Mutating a minibinder against a Clavibacter michiganensis protein

The target was a 4'-phosphopantetheinyl transferase domain-containing protein from Clavibacter michiganensis.

Target sequence: MLPEGCGLSVSISHTDTWIAVAVSSSPSCGVDVQSPVDPARFPPVILESFLPPGWIGHLDRGPDPTRRFTRMWASVEAGLKWHGTGFAVGVDALAWRTDGRGSSVTDPATGRSARILVHDLDDGSALAFATAPCAPHEVEVGTLRDRLRLPDETPRSPASPTLPGRGTP

Starting binder: MRRRRRRKRLKLVSIEPLEEGISEESLLETIERMSDDIIELIEEFLEEDVSDYKVPVVFNGVAFFFEVEEEEEEEE

Folding the sequences together gives this model.
Amino acid sequence: MLPEGCGLSVSISHTDTWIAVAVSSSPSCGVDVQSPVDPARFPPVILESFLPPGWIGHLDRGPDPTRRFTRMWASVEAGLKWHGTGFAVGVDALAWRTDGRGSSVTDPATGRSARILVHDLDDGSALAFATAPCAPHEVEVGTLRDRLRLPDETPRSPASPTLPGRGTP
Amino acid sequence: MRRRRRRKRLKLVSIEPLEEGISEESLLETIERMSDDIIELIEEFLEEDVSDYKVPVVFNGVAFFFEVEEEEEEEE
Repeated sequence: MLPEGCGLSVSISHTDTWIAVAVSSSPSCGVDVQSPVDPARFPPVILESFLPPGWIGHLDRGPDPTRRFTRMWASVEAGLKWHGTGFAVGVDALAWRTDGRGSSVTDPATGRSARILVHDLDDGSALAFATAPCAPHEVEVGTLRDRLRLPDETPRSPASPTLPGRGTP
Repeated sequence: MRRRRRRKRLKLVSIEPLEEGISEESLLETIERMSDDIIELIEEFLEEDVSDYKVPVVFNGVAFFFEVEEEEEEEE
């Protein structure tokens, strides 16, 4: 039986050890799971291109810069996935806020916003989830499968339902 | 029983709300709405090489942490 849900949205992310799936009752959501990233491995100009303006300042003010950067990176990726701009446009086109305790992103063209929640995983990875609150909606099986690229042909499904994720070699 | 298939199953290990201060009522409601149909659809997307993966499924701001198990199905 289908869930009692409604226009559920789905986002998927993976690393070498995690496969994260977000399912949300809102029209869109984003999830990102990110293996630890040491910011010292990047030139400062590259770090600044990954993060919204001013977020690097939060990195310098706390312990464990790898964990903090990994959380920030995962948060940005989840927010971009929520918005649906997984290509070169993204960070600079949206308005980001953070106070070190929570994050949010707003699309200034539409006024749509998402909050971004982040969770530390036990291997140092970060799991970030972006969504706006909304009431649950009915979910149709075909609609969910279309979002996941798998019709009801499970054993002989397309040769490789590739998870949309970063780090896939 | 001549058919042995190895299929991927998700086994729930823990549940973690991602939002601090989520009410117990909201958490319980989200847990009740998490359905086997969603889990079964996710199981269909698991690739054969993911048996050691940990799988957080985030539903309505609650992370359901699964581990992948291989189970042999017996068919008659």

All the structures and binding effects here were predicted by computation, and none was measured.

We began with E44H+Y53T. Computationally, this binder bound less favorably than the starting design. Binder Glu44 had formed a salt bridge with target Arg145, which histidine did not replace. The shorter Thr53 still touched target Thr17, Trp18 and Ile19, but lost tyrosine's hydrogen bonds to the backbone of target Thr15 and Asp16. Either loss could have mattered, and the start remained our working design.

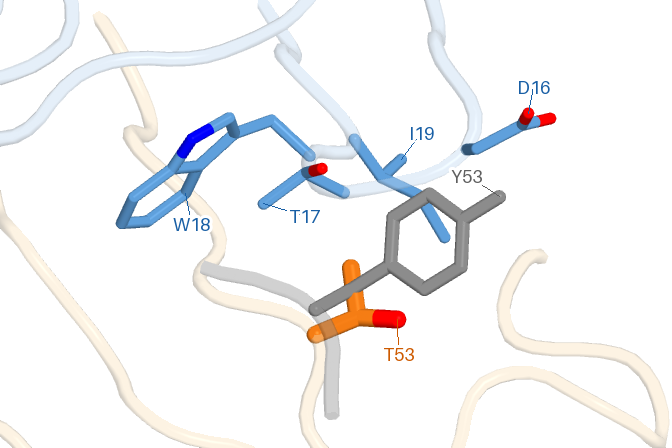
Y53T beside target Asp16, Thr17, Trp18 and Ile19, with the old side chain gray, the new one orange and target residues blue. Throughout, dashed lines are the polar contacts of just the one model drawn; only those that persist from model to model count as bonds in the text.

With D37N+L41F, predicted binding appeared unaffected. On the binder's second helix, Asn37 now grazed target Arg145. Position 41 left target Leu144 and Arg145 for Met1 and Leu2 as the pose shifted, perhaps trading one greasy contact for another. We kept neither mutation.

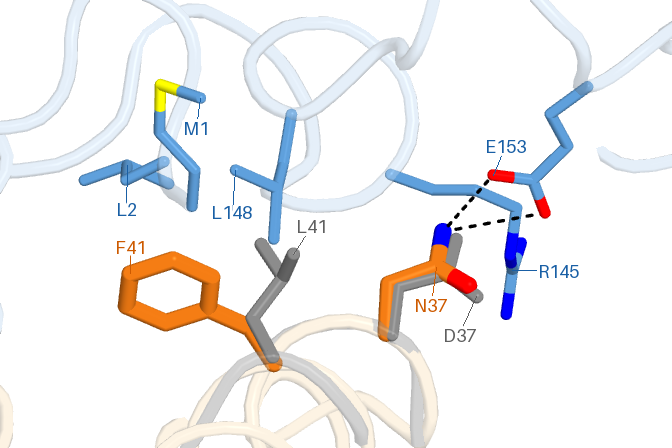
D37N+L41F with target Met1, Leu2, Arg145 and Leu148.

Relative to the working design, E16Q+I42M+K54Y was predicted to bind far worse. The complex could not be modelled reliably, so we knew only what was at stake. Binder Glu16 had rested on target His119, and Ile42 on target Val21. Binder Lys54 had formed a salt bridge with target Asp122, which uncharged tyrosine cannot do.

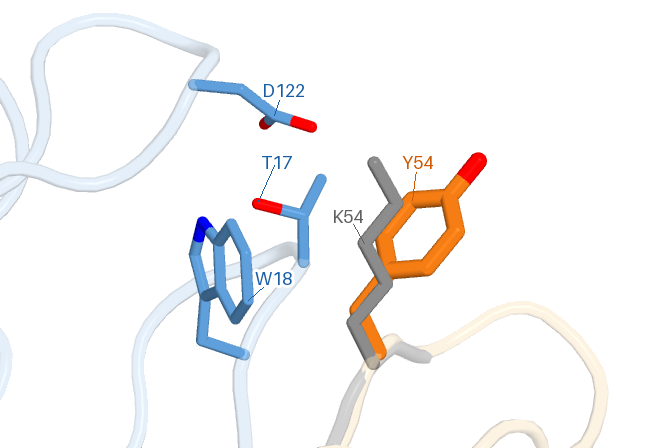
K54Y, overlaid on the earlier pose, with target Thr17, Trp18 and Asp122.

Next came E16Q+F45L+K54E: a worse binder by prediction, again with an uncertain placement. Leucine offered less surface where binder Phe45 had met target Leu148, and Glu54 would put a negative charge near target Asp122. Losing the lysine was a plausible cause in both steps, but both also carried E16Q.

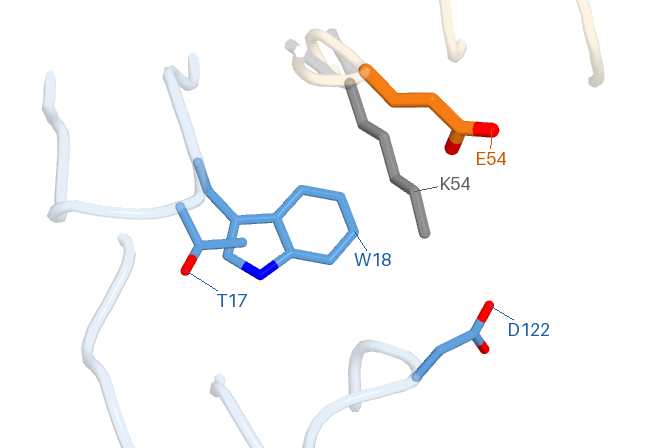
K54E with target Thr17, Trp18 and Asp122.

Swapping in Y53F+V57T+F65L was expected to leave a much weaker binder. No dependable pose emerged. The mutations removed the hydroxyl of binder Tyr53, put a polar group on the strand near target Val21, and took away the ring that binder Phe65 had laid against target Trp18 and Leu121. Their effects could not be separated.

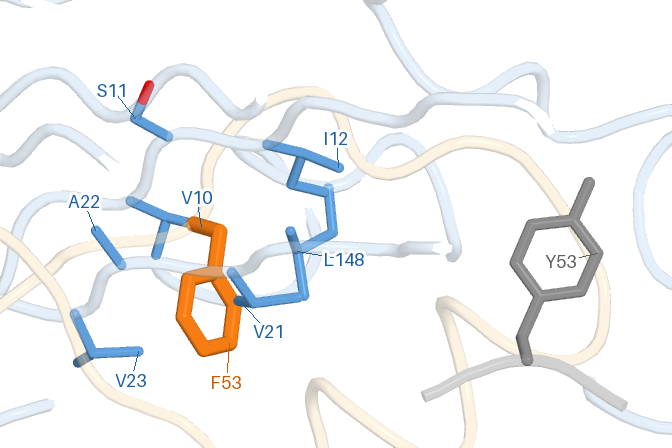
Y53F, overlaid on the earlier pose, with target residues including Ile12, Val21 and Val23.

In the computation, the binder carrying I38F+E44D+P56A compared favorably with the working design. Proline has no backbone NH to donate, and with Ala56 the binder's second strand hydrogen-bonded to target Ile19 as well as Val21. Better strand pairing was a plausible explanation, though this step did not isolate it. Binder Phe65 also reached target Leu127, while position 38 lost its contact with target Val23 and position 44 its salt bridge. All three mutations entered the working design.

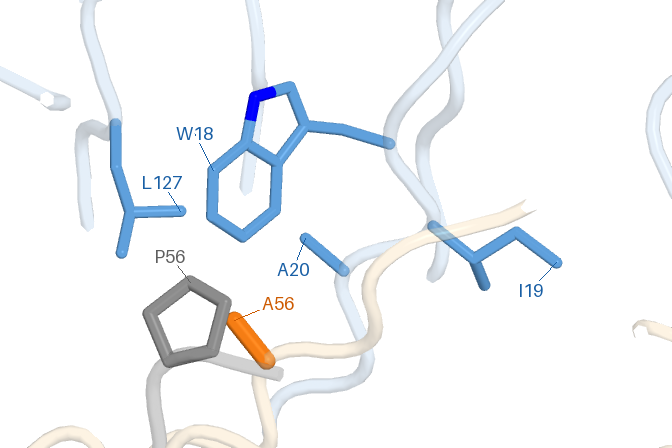
P56A with target Trp18, Ile19, Ala20 and Leu127.

In the presence of A56P+F59G, modelled binding appeared greatly diminished, and the pose was unresolved. Proline would remove the new backbone bond, and glycine the ring that binder Phe59 had set against target Val23 and Leu144. Since the starting design had accommodated proline, I suspected that the glycine contributed.

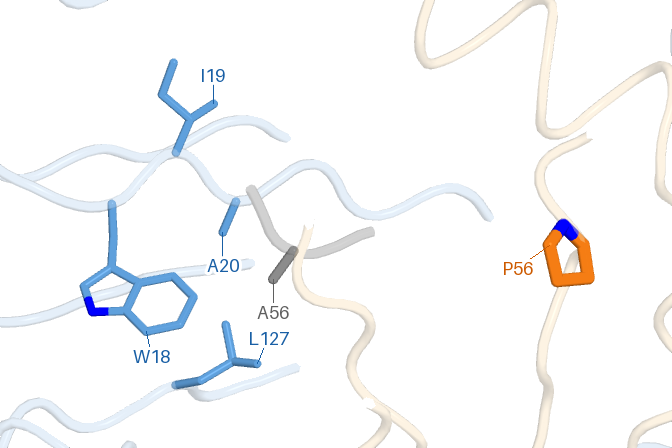
A56P, overlaid on the earlier pose, with target Trp18, Ile19, Ala20 and Leu127.

Against the working design, A56F alone was predicted to bind far worse. There was no trustworthy complex to inspect, but binder Ala56 had sat against target Trp18, right where the strands paired. A space that took alanine or proline probably could not hold a benzyl group.

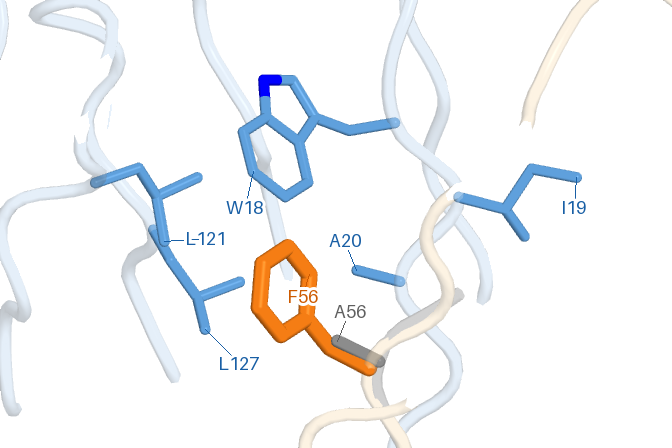
A56F with target Trp18, Ile19, Ala20, Leu121 and Leu127.

Then S26Y+V57S: a poorer binder, computationally. Tyr26, on the binder's first helix, reached target Val141, and Ser57 hydrogen-bonded to the backbone of target Val21, a residue valine had only brushed. These gains did not explain the outcome, though the pose shifted and serine favors a strand less than valine does.

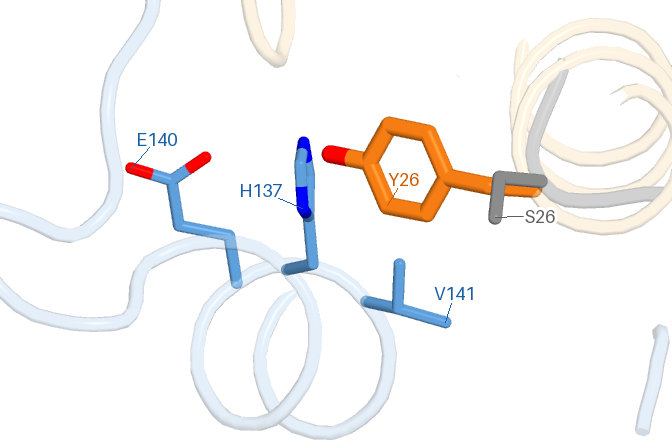
S26Y with target His137, Glu140 and Val141.

Introducing S35Y+L46I was expected to leave an equally good binder. Binder position 35 stayed off the target, and Ile46 gave up only leucine's faint contacts with target Ile19 and Val21. Little seemed to depend on either, and the working design stood.

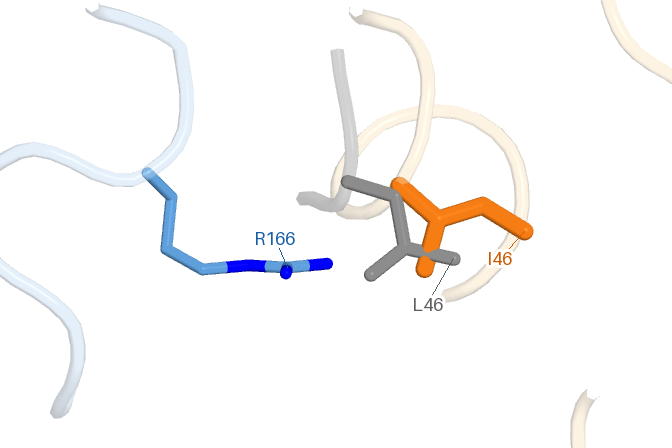
L46I with target Arg166.

The binder carrying D52S+V55A+V58E bound less favorably than the working design in the calculation. Binder positions 52 and 55 touched the target only lightly, before and after. Glu58 kept its backbone bonds to target Val21 and Val23 and its contact with Phe129, but lost Ala22. Placing a carboxylate in that hydrophobic patch was the likeliest cost.

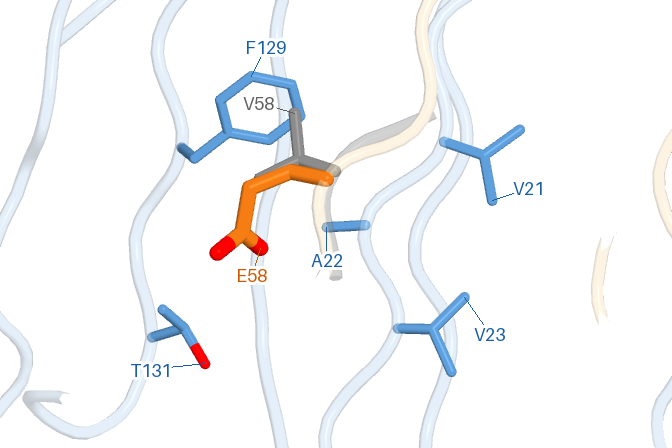
V58E with target Val21, Ala22, Val23 and Phe129.

With N60G, predicted binding appeared enhanced. Asn60, in the loop after the binder's second strand, had just grazed target Val23, and glycine made no lasting contact. The contacts did not account for the gain, although glycine may have eased the turn. We carried it forward.

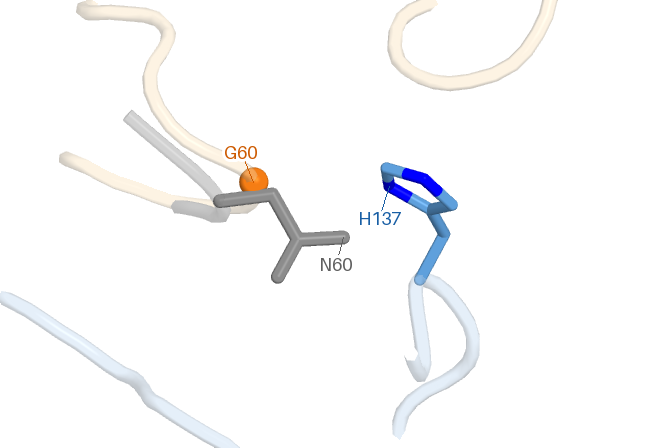
N60G with target His137.

Relative to that working design, D49R+Y53K was predicted to bind better. Binder Tyr53 had by then lost its hydrogen bonds to the backbone of target Thr15 and Asp16. Lys53 restored both, while still lying along target Thr17, Trp18 and Ile19. Binder Arg49 lightly touched target Ile12 and Ile19, where aspartate had made no contact. Both mutations added positive charge, possibly useful near target Asp16, and we kept them together.

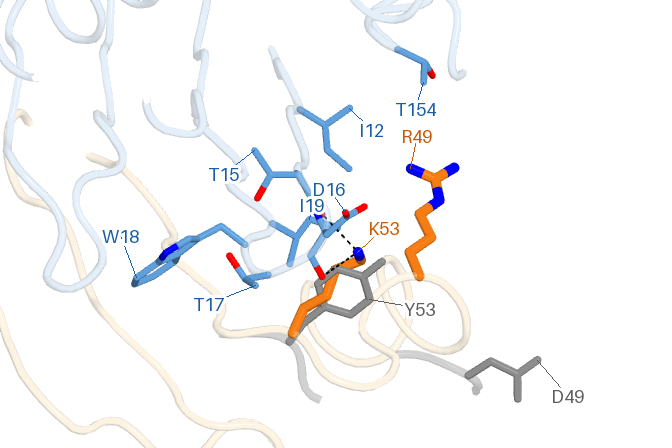
D49R+Y53K with target Ile12, Thr15, Asp16, Thr17, Trp18 and Ile19.

R33K+L41H: essentially no change in computed binding. Binder position 33 still only skimmed the target loop around Glu138. Leu41 had leaned on target Leu144, Arg145 and Leu148, whereas His41 merely brushed Leu148. As with phenylalanine earlier, this position seemed forgiving. Neither mutation was retained.

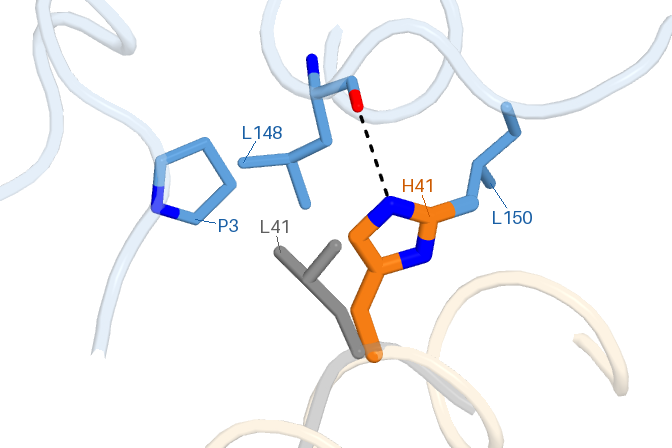
L41H with target Pro3, Leu148 and Leu150.

Swapping in A63I was predicted to leave the binder about as strong. The larger side chain, on the binder's third strand, reached target His119, but binder Leu18 and Phe65 lost that same residue, and Phe65 also lost target Leu127. The packing seemed redistributed, and alanine stayed.

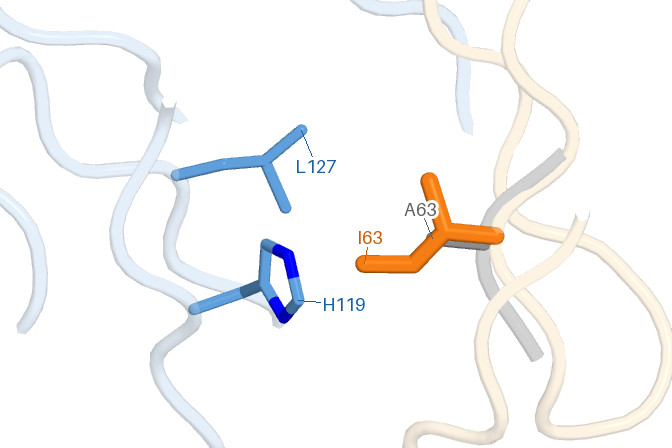
A63I with target His119 and Leu127.

Computationally, the binder carrying R33H bound comparably to the working design. Arginine had grazed target His137 and Glu138, and histidine grazed His137 and Val139. Such glancing contacts probably counted for little, and arginine remained.

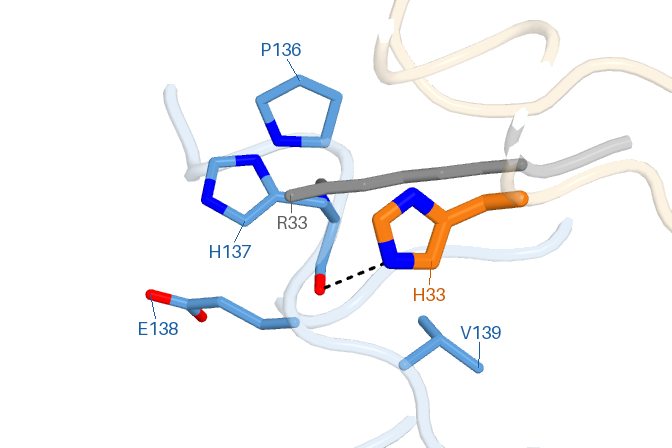
R33H with target Pro136, His137, Glu138 and Val139.

The best design overall carried I38F+E44D+D49R+Y53K+P56A+N60G. It was predicted to bind far better than the start, with a confidently modelled interface.

Final binder: MRRRRRRKRLKLVSIEPLEEGISEESLLETIERMSDDFIELIEDFLEERVSDKKVAVVFGGVAFFFEVEEEEEEEE

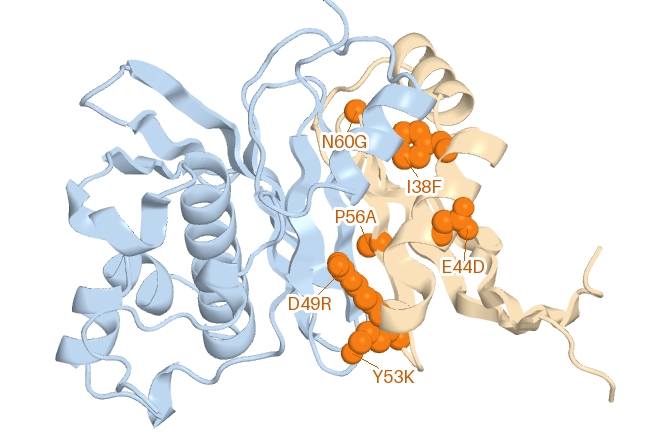
The final complex, with the target pale blue, the binder pale orange and the mutated side chains as orange spheres.

So what did this target want? Above all, the predictions favored a binder strand, positions 54 to 58, paired backbone to backbone with target Thr17, Ile19, Val21 and Val23. They favored a small residue with a free NH at binder position 56, hydrophobic valine at 58, and glycine just past the strand at 60. The best design had Lys53 reaching the backbone of target Thr15 and Asp16, and Lys54 pairing with target Asp122.

Around that strand, the models favored hydrophobic cover. Binder Phe65 lay against target Trp18, Leu121 and Leu127, and Leu18 against target Leu117 and His119. Binder Phe38, Leu41 and Phe45 covered the target helix at Leu144 and Leu148, although positions 33 and 41 tolerated substitutions.

The clearest thing to avoid was a bulky ring at binder position 56. More tentatively, because these came with other mutations, the predictions disfavored proline at 56, polar residues at 57, a charge at 58, and the loss of Lys54, Phe59 or Phe65.